Fitting a minibinder to a DNA alkylation repair protein

A helical surface that mixes oily and aromatic side chains with charged and polar ones poses a chemical problem: a binder must displace water from it while compensating any polar group it buries. The site considered here, on a DNA alkylation repair protein from Trichococcus flocculiformis, is such a surface.

Target sequence: GFKSKTDTVLLEEIIKNNLNQKEFFINKAIGWSLRDFSKTNPVWVRAFISAHKDDLSSLSIREGSKYV

Starting minibinder, 90 residues: QKEEEAEEEGGSIAFLILKILSLLRKLQQLSDNNVKIMKDAIAVAVQLLKQIKKMAEEDDDDSEDYSDLIKELEKKLKKLKKKIKKKAKQ

Folding the sequences together gives this model.
Amino acid sequence: GFKSKTDTVLLEEIIKNNLNQKEFFINKAIGWSLRDFSKTNPVWVRAFISAHKDDLSSLSIREGSKYV
Amino acid sequence: QKEEEAEEEGGSIAFLILKILSLLRKLQQLSDNNVKIMKDAIAVAVQLLKQIKKMAEEDDDDSEDYSDLIKELEKKLKKLKKKIKKKAKQ
């Protein structure tokens, strides 16, 4: 899962490829993926959200920052 | 660095769903002349969806309700299958 550097790189790449989307379900999945990863690496998730706050949907930010 | 562990370890249902949604969005961006590629990718997505359902069933403490996301994935896959069948007949 999220214990390898490869999984972190893949997570980042997939989210970046799906930024600025209007569809509710993809933005919900982004947010829940960030929230789940924040249980493993909250520092990375906080930094990622801060770096992409203009491109992440408000739904993704709200769901992804729940534990950070 | 250890070998990657089993697919259930750390690999969240949310991330698996995101991977499939991302794949399906990219498939919708491909031209009609990529029907074979789309069929192969959909077959992979169907297999991954089966694994997601098993993970959700085996996790009896499934307090996070993924049913709406899973239902949406099934809906999108069914729609794409119909679209490909329609294009293959043209």

All structures and binding outcomes here are predictions, with no experimental measurements behind them. Each variant is made from the best design so far, called the template, and compared with it. Mutations are always in the binder.

The first variant has phenylalanine in place of Leu69, on helix 4. The predicted outcome is a gain of affinity. Leucine lies against target Phe25 and Lys28; the ring keeps both and also reaches Ala29 and Trp32, probably covering this aromatic patch more fully. Binder Ile17 and Leu18 gain packing too, although binder Phe15 loses a backbone hydrogen bond to target Ser33. This variant becomes the template.

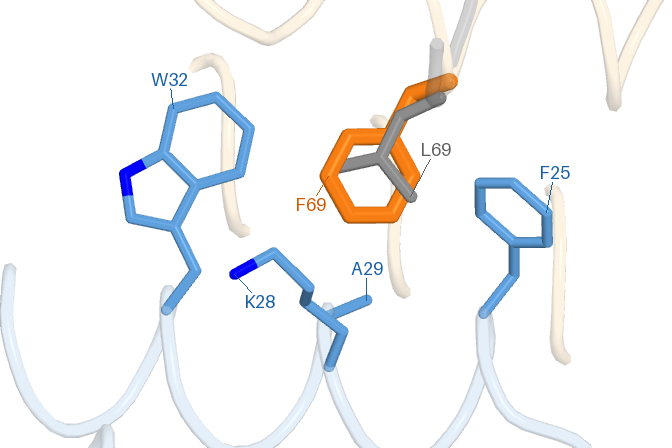
Phenylalanine (orange) in place of Leu69 (gray), with target Phe25, Lys28, Ala29 and Trp32 in blue. Throughout, dashed lines are the polar contacts of just the one model drawn; some don't hold up in repeat predictions, and the text doesn't count them.

With glutamate in place of Phe15 and serine in place of Gln29, both on helix 2, predicted binding worsens sharply. No reliable bound arrangement emerges. In the template, Phe15 nestles among target Phe2, Leu10, Leu11 and Ile14, while Gln29 has no lasting partner, so a charge in that hydrophobic cluster is the likelier cause.

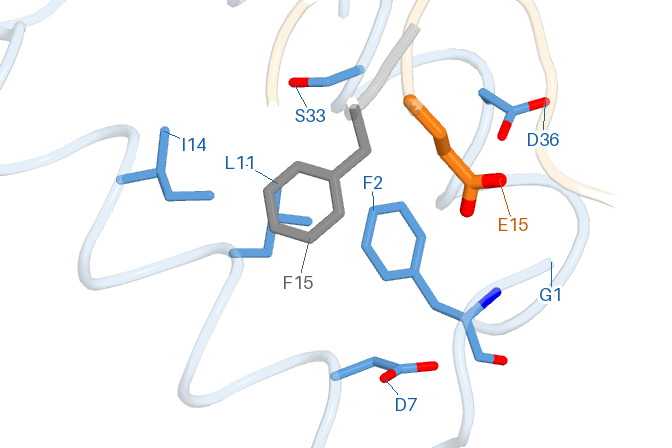
Glutamate in place of Phe15, with target Phe2, Asp7, Leu11, Ile14, Ser33 and Asp36.

The variant with proline in place of Ala14 and tyrosine in place of Lys19, both on helix 2, is improved in modelled binding. Proline keeps alanine's contact with target Trp32 and its backbone hydrogen bond to Ser33, and adds contact with Asp36. Tyrosine, like lysine, rests on target Ile14. Proline may steady the start of the helix, and a ring may suit isoleucine better, but their contributions cannot be separated. Both mutations are carried forward.

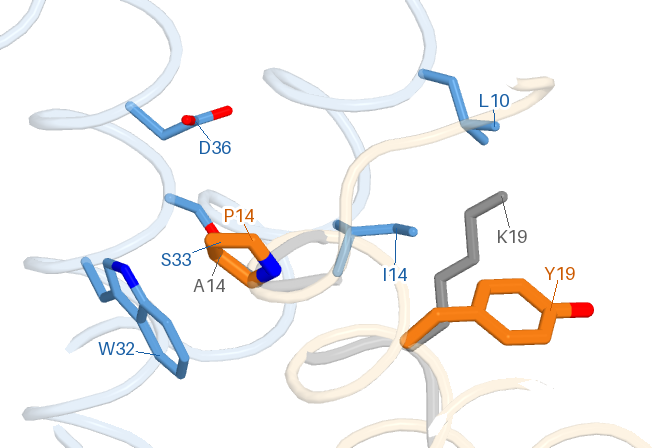
Proline in place of Ala14 and tyrosine in place of Lys19, with target Leu10, Ile14, Trp32, Ser33 and Asp36.

Modelling tyrosine in place of Phe15 together with alanine in place of Ser22 puts the variant below the template. Tyrosine meets the same target residues, Leu10, Leu11 and Ile14, but brings a hydroxyl to an oily neighborhood. Further along helix 2, alanine gives up serine's hydrogen bond to target Asn18, and binder Arg25 loses its bond to the backbone of target Asn17. Either mutation could be responsible.

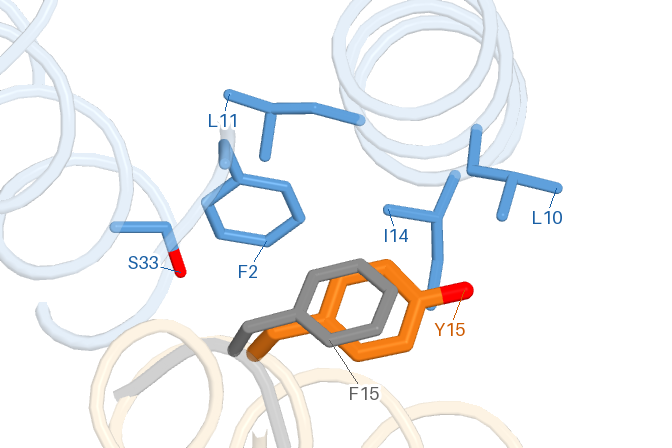
Tyrosine in place of Phe15, with target Phe2, Leu10, Leu11, Ile14 and Ser33.

Against the target, the form with glutamate in place of Lys76 is predicted to perform worse than the template. This helix 4 lysine makes a salt bridge with target Glu23, whereas glutamate finds no stable partner. Reversing the charge presumably removes a useful attraction.

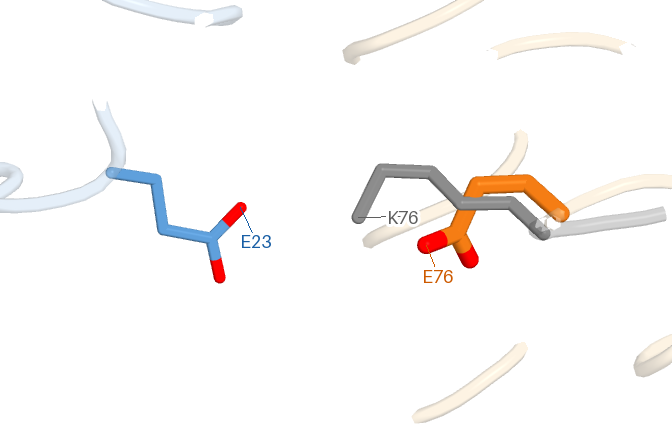
Glutamate in place of Lys76, with target Glu23.

Next comes glutamine in place of Glu9, on helix 1. The predicted outcome is no change in affinity. Glutamate only grazes target Gly1, and glutamine makes no persistent contact. Binder Ser12 loses its hydrogen bond to target Asp36 without evident cost. The template stays as it is.

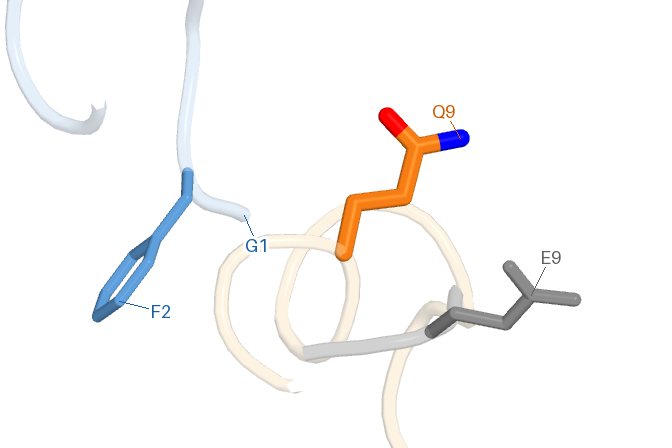
Glutamine in place of Glu9, with target Gly1 and Phe2.

With leucine in place of Ala6, also on helix 1, computed binding holds. Neither side chain engages the target, so the extra hydrophobic surface apparently has nothing there to cover. Binder Phe15 regains contact with target Phe2, but the mutation is not kept.

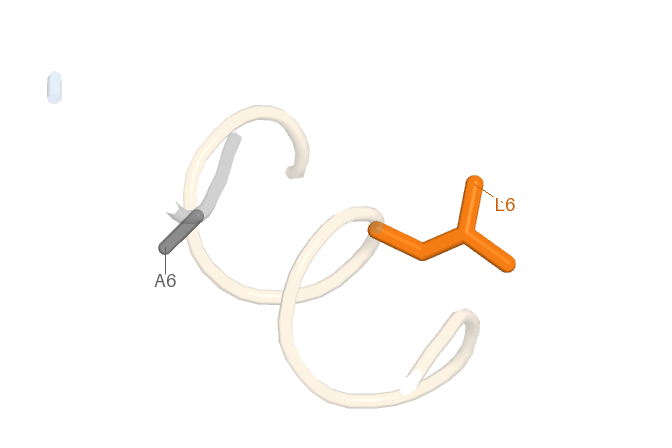
Leucine in place of Ala6, with the old binder laid onto the new pose and no target residue close enough to draw.

The variant with threonine in place of Ser63 is unchanged in predicted binding. This loop serine just brushes target Trp32, and threonine has no regular contact, suggesting that little is at stake here. Serine stays.

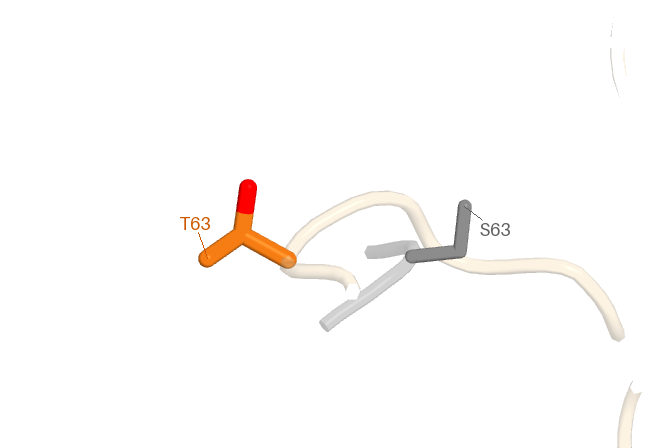
Threonine in place of Ser63, with the old binder laid onto the new pose and no target residue in range.

Calculation places the variant with arginine in place of Tyr19 and methionine in place of Leu21 below the template. These helix 2 positions keep their partners: target Ile14 for the first, target Phe25 and Ile26 for the second. The contacts therefore do not explain the loss, though more flexible side chains may cost more to hold in place.

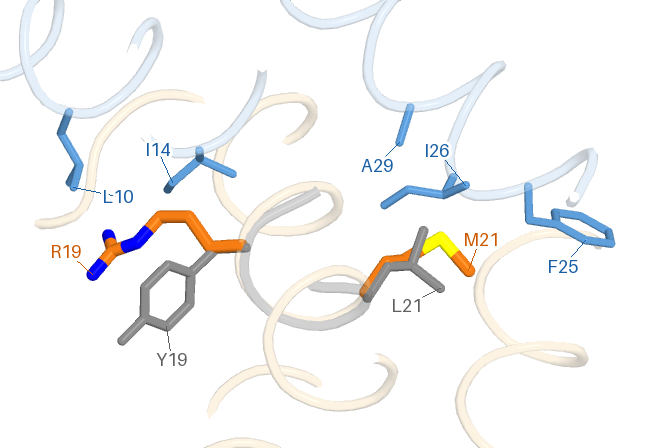
Methionine in place of Leu21 and arginine in place of Tyr19, with target Leu10, Ile14, Phe25, Ile26 and Ala29.

The form with phenylalanine in place of Leu18 and glutamate in place of Phe69 is expected to perform far worse than the template. On helix 2, the new ring keeps leucine's contacts with target Ile14, Ala29 and Ile30 and adds Leu11, Ile15 and Asn18. Glutamate forms a salt bridge with target Lys28 and still lies against Phe25 and Trp32, but leaves Ala29. Binder Ile17 also loses target Trp32. New contacts need not be favorable: the ring may crowd its pocket, and the salt bridge may not repay stripping water from a carboxylate.

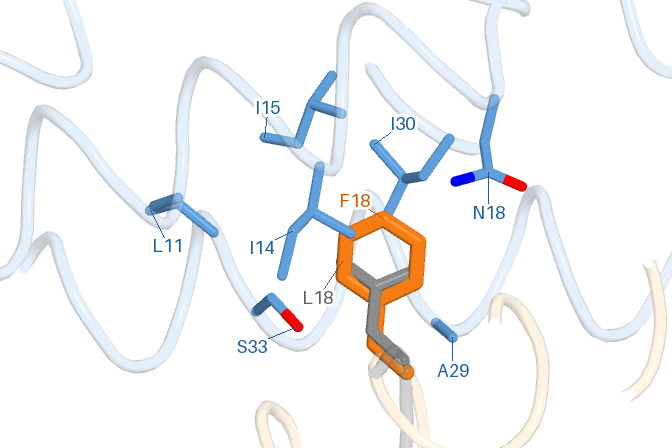
Phenylalanine in place of Leu18, with target Leu11, Ile14, Ile15, Asn18, Ala29 and Ile30.

Another variant has leucine in place of Gln28 and methionine in place of Phe69. The prediction is no change in affinity. Binder position 28, on helix 2, stays clear of the target. Methionine covers target Lys28, Ala29 and Trp32 but misses Phe25, and binder Ile17 again loses target Trp32. A long nonpolar chain seems able to stand in for the ring, at least in this pairing. Neither mutation is kept.

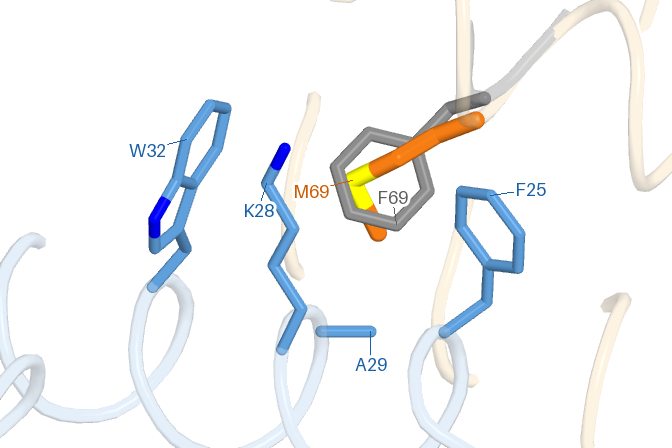
Methionine in place of Phe69, with target Phe25, Lys28, Ala29 and Trp32.

With arginine in place of Glu9 and phenylalanine in place of Arg25, predicted binding holds. The new arginine reaches target Thr6. On helix 2, the ring gives up hydrogen bonds to target Asn18 and the Asn17 backbone, keeps contact with Gln21 and adds Glu23 and Ile26. New packing may offset the lost polar bonds. The template is retained.

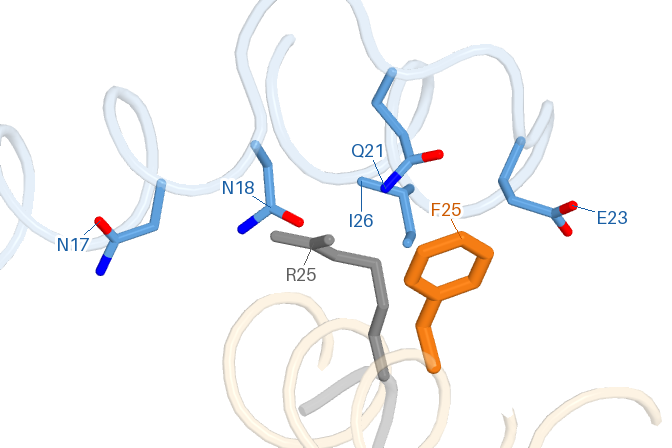
Phenylalanine in place of Arg25, with target Asn17, Asn18, Gln21, Glu23 and Ile26.

The variant with serine in place of Glu9 and valine in place of Pro14 is impaired in modelled binding. Serine has no firm target contact. Valine touches target Trp32 and Ser33, but lacks proline's backbone hydrogen bond to Ser33 and its contact with Asp36. Since binder position 9 tolerates other substitutions, valine is the likelier cause, perhaps because its branched side chain fits the helix start poorly.

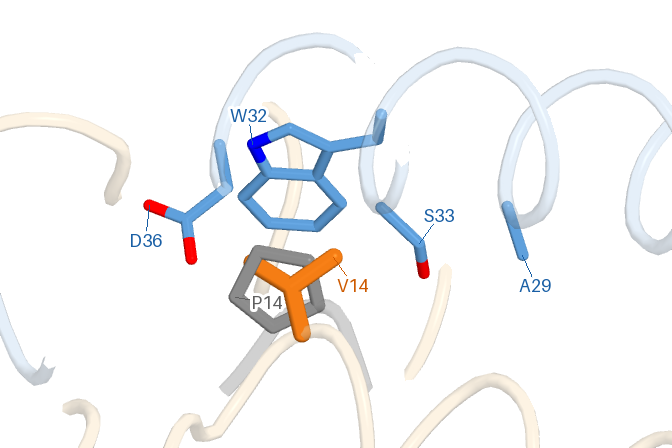
Valine in place of Pro14, with target Ala29, Trp32, Ser33 and Asp36.

Modelling arginine in place of Lys26 with asparagine in place of Glu64 puts the variant level with the template. Either basic residue on helix 2 merely skims target Asn17. In the loop, asparagine forfeits glutamate's salt bridge with target Arg35, so that pair may contribute little, as is common when water competes for the charges. Neither mutation is adopted.

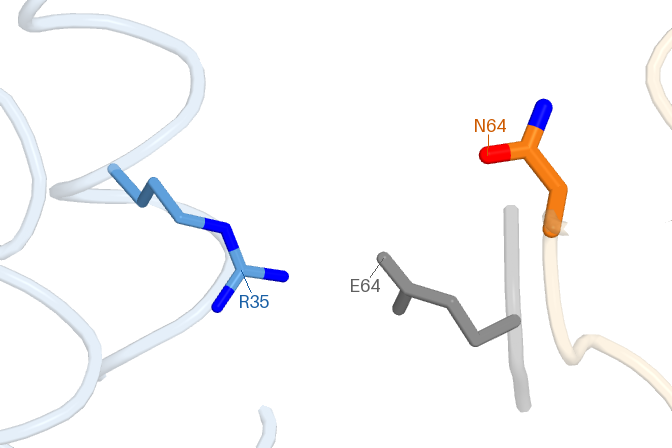
Asparagine in place of Glu64, with target Arg35.

The form with tryptophan in place of Glu9 is predicted to perform on a par with the template. The faint contact with target Gly1 disappears, and even this large ring finds no settled place on the target. Glutamate remains.

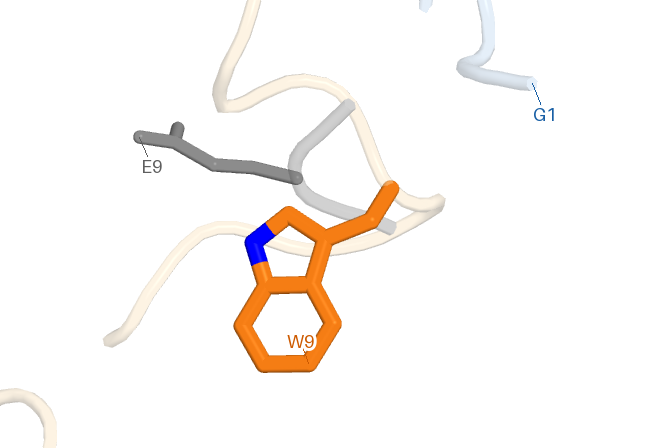
Tryptophan in place of Glu9, with target Gly1.

Now take proline in place of Phe15 with glutamine in place of Glu64. The predicted outcome is a loss of affinity. Proline touches target Leu11 and Ser33 but no longer covers Leu10 or Ile14, and glutamine drops the bridge to target Arg35. Contacts shift along helix 2: binder Leu18 gains packing, Leu21 leaves target Ile26, and binder Arg25 loses its hydrogen bonds. Because losing the bridge is tolerated in the asparagine variant, the change at position 15 probably matters more.

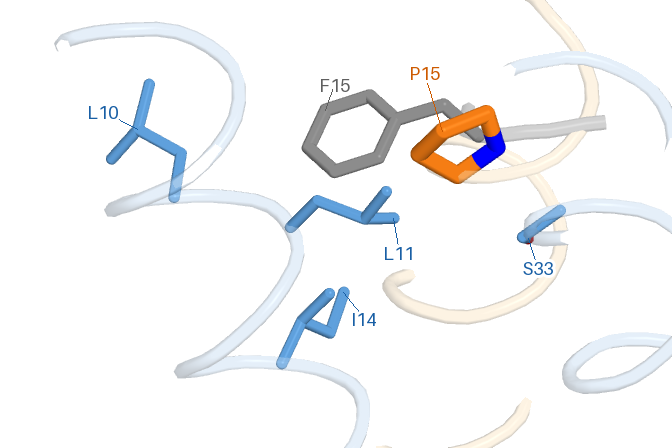
Proline in place of Phe15, with target Leu10, Leu11, Ile14 and Ser33.

With lysine in place of Phe15 and leucine in place of Phe69, computed binding worsens greatly. The complex is too uncertain to read new contacts from. The variant removes one ring from target Leu10, Leu11 and Ile14 and another from the patch around target Phe25 and Trp32. Leucine is already predicted to be weaker than phenylalanine at position 69, and a charge at position 15 plausibly compounds the loss.

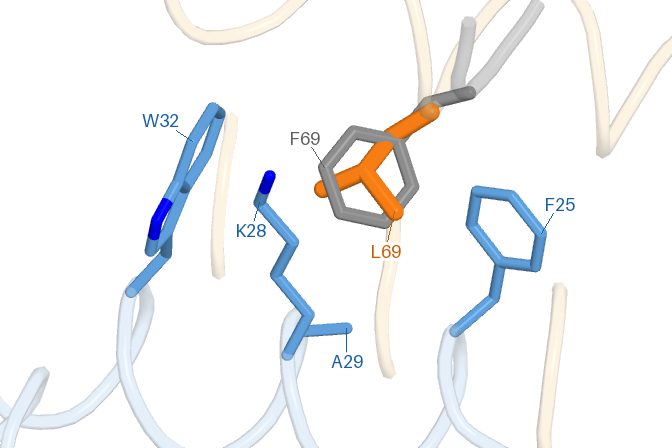
Leucine in place of Phe69, with target Phe25, Lys28, Ala29 and Trp32.

The variant with arginine in place of Lys39 and alanine in place of Glu57, both on helix 3, is improved in predicted binding. Neither position engages the target before or after, so direct contacts do not explain the gain. A close approach of like charges, binder Glu72 and target Glu23, disappears, but it also does so in variants that fare no better. An indirect effect on the fold or overall charge is possible. Both mutations join the template.

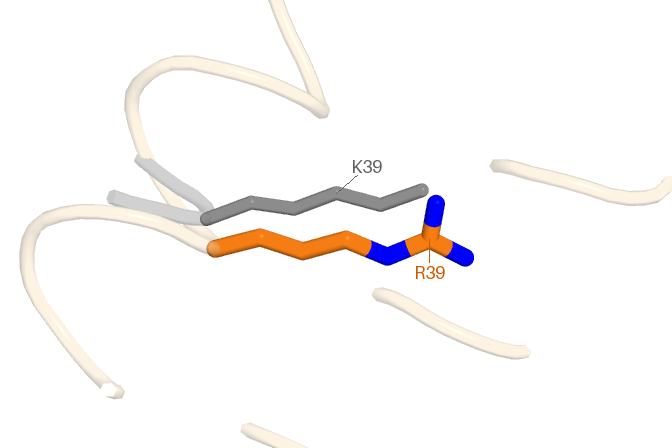
Arginine in place of Lys39, with no target residue near enough to show.

Calculation places the variant with glutamine in place of Leu16 below the template. Neither side chain at this helix 2 position has a lasting target contact, yet nearby binder Pro14 loses its packing against target Ser33. Leucine may support the binder's own structure and so help position the helix. It stays.

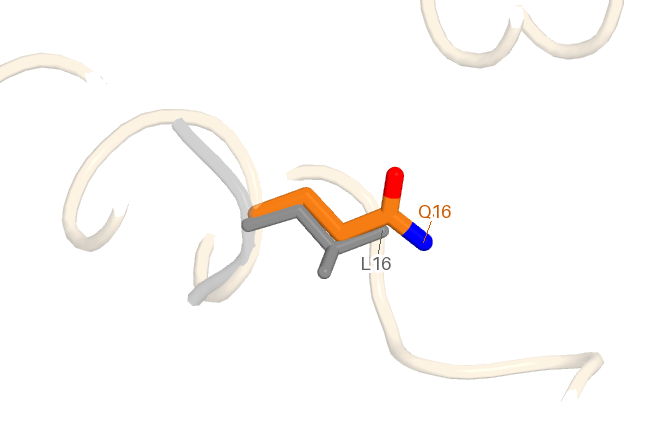
Glutamine in place of Leu16, with no target residue close enough to draw.

The best design overall carries Pro14, Tyr19, Arg39, Ala57 and Phe69. It is predicted to bind far better than the starting design, and its interface is modelled with confidence.

Final sequence: QKEEEAEEEGGSIPFLILYILSLLRKLQQLSDNNVKIMRDAIAVAVQLLKQIKKMAAEDDDDSEDYSDFIKELEKKLKKLKKKIKKKAKQ

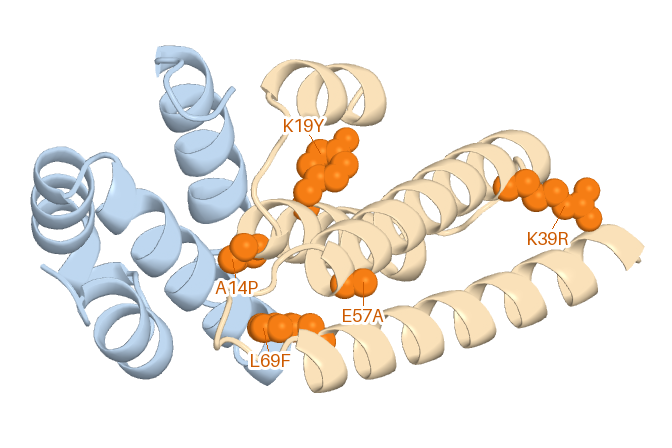
The whole final complex, with the target pale blue, the binder pale orange and side chains that differ from the start as orange spheres.

For this target, the predictions favor a nonpolar center built from helices 2 and 4. Binder position 15 does best with phenylalanine against target Leu10, Leu11 and Ile14. Position 69 favors phenylalanine, or possibly methionine, reaching target Ala29 and Trp32. Around them, the favored design sets Pro14 against target Trp32, Ser33 and Asp36, Leu18 and Tyr19 against target Ile14, and Leu21 against target Phe25 and Ile26, though these choices rest on paired mutations.

At the polar margin, the predictions favor a positive charge at binder position 76 facing target Glu23, and perhaps a small hydrogen-bonding residue at position 22 for target Asn18. Binder positions 6, 9, 25, 26, 28, 63 and 64 appear more tolerant. The changes to avoid, on this computed evidence, are charge or proline at position 15, an acid at 76, glutamine at 16 despite its lack of target contacts, and probably valine at 14. Extra bulk at 18 combined with an acid at 69 is also strongly disfavored, even though it creates new contacts.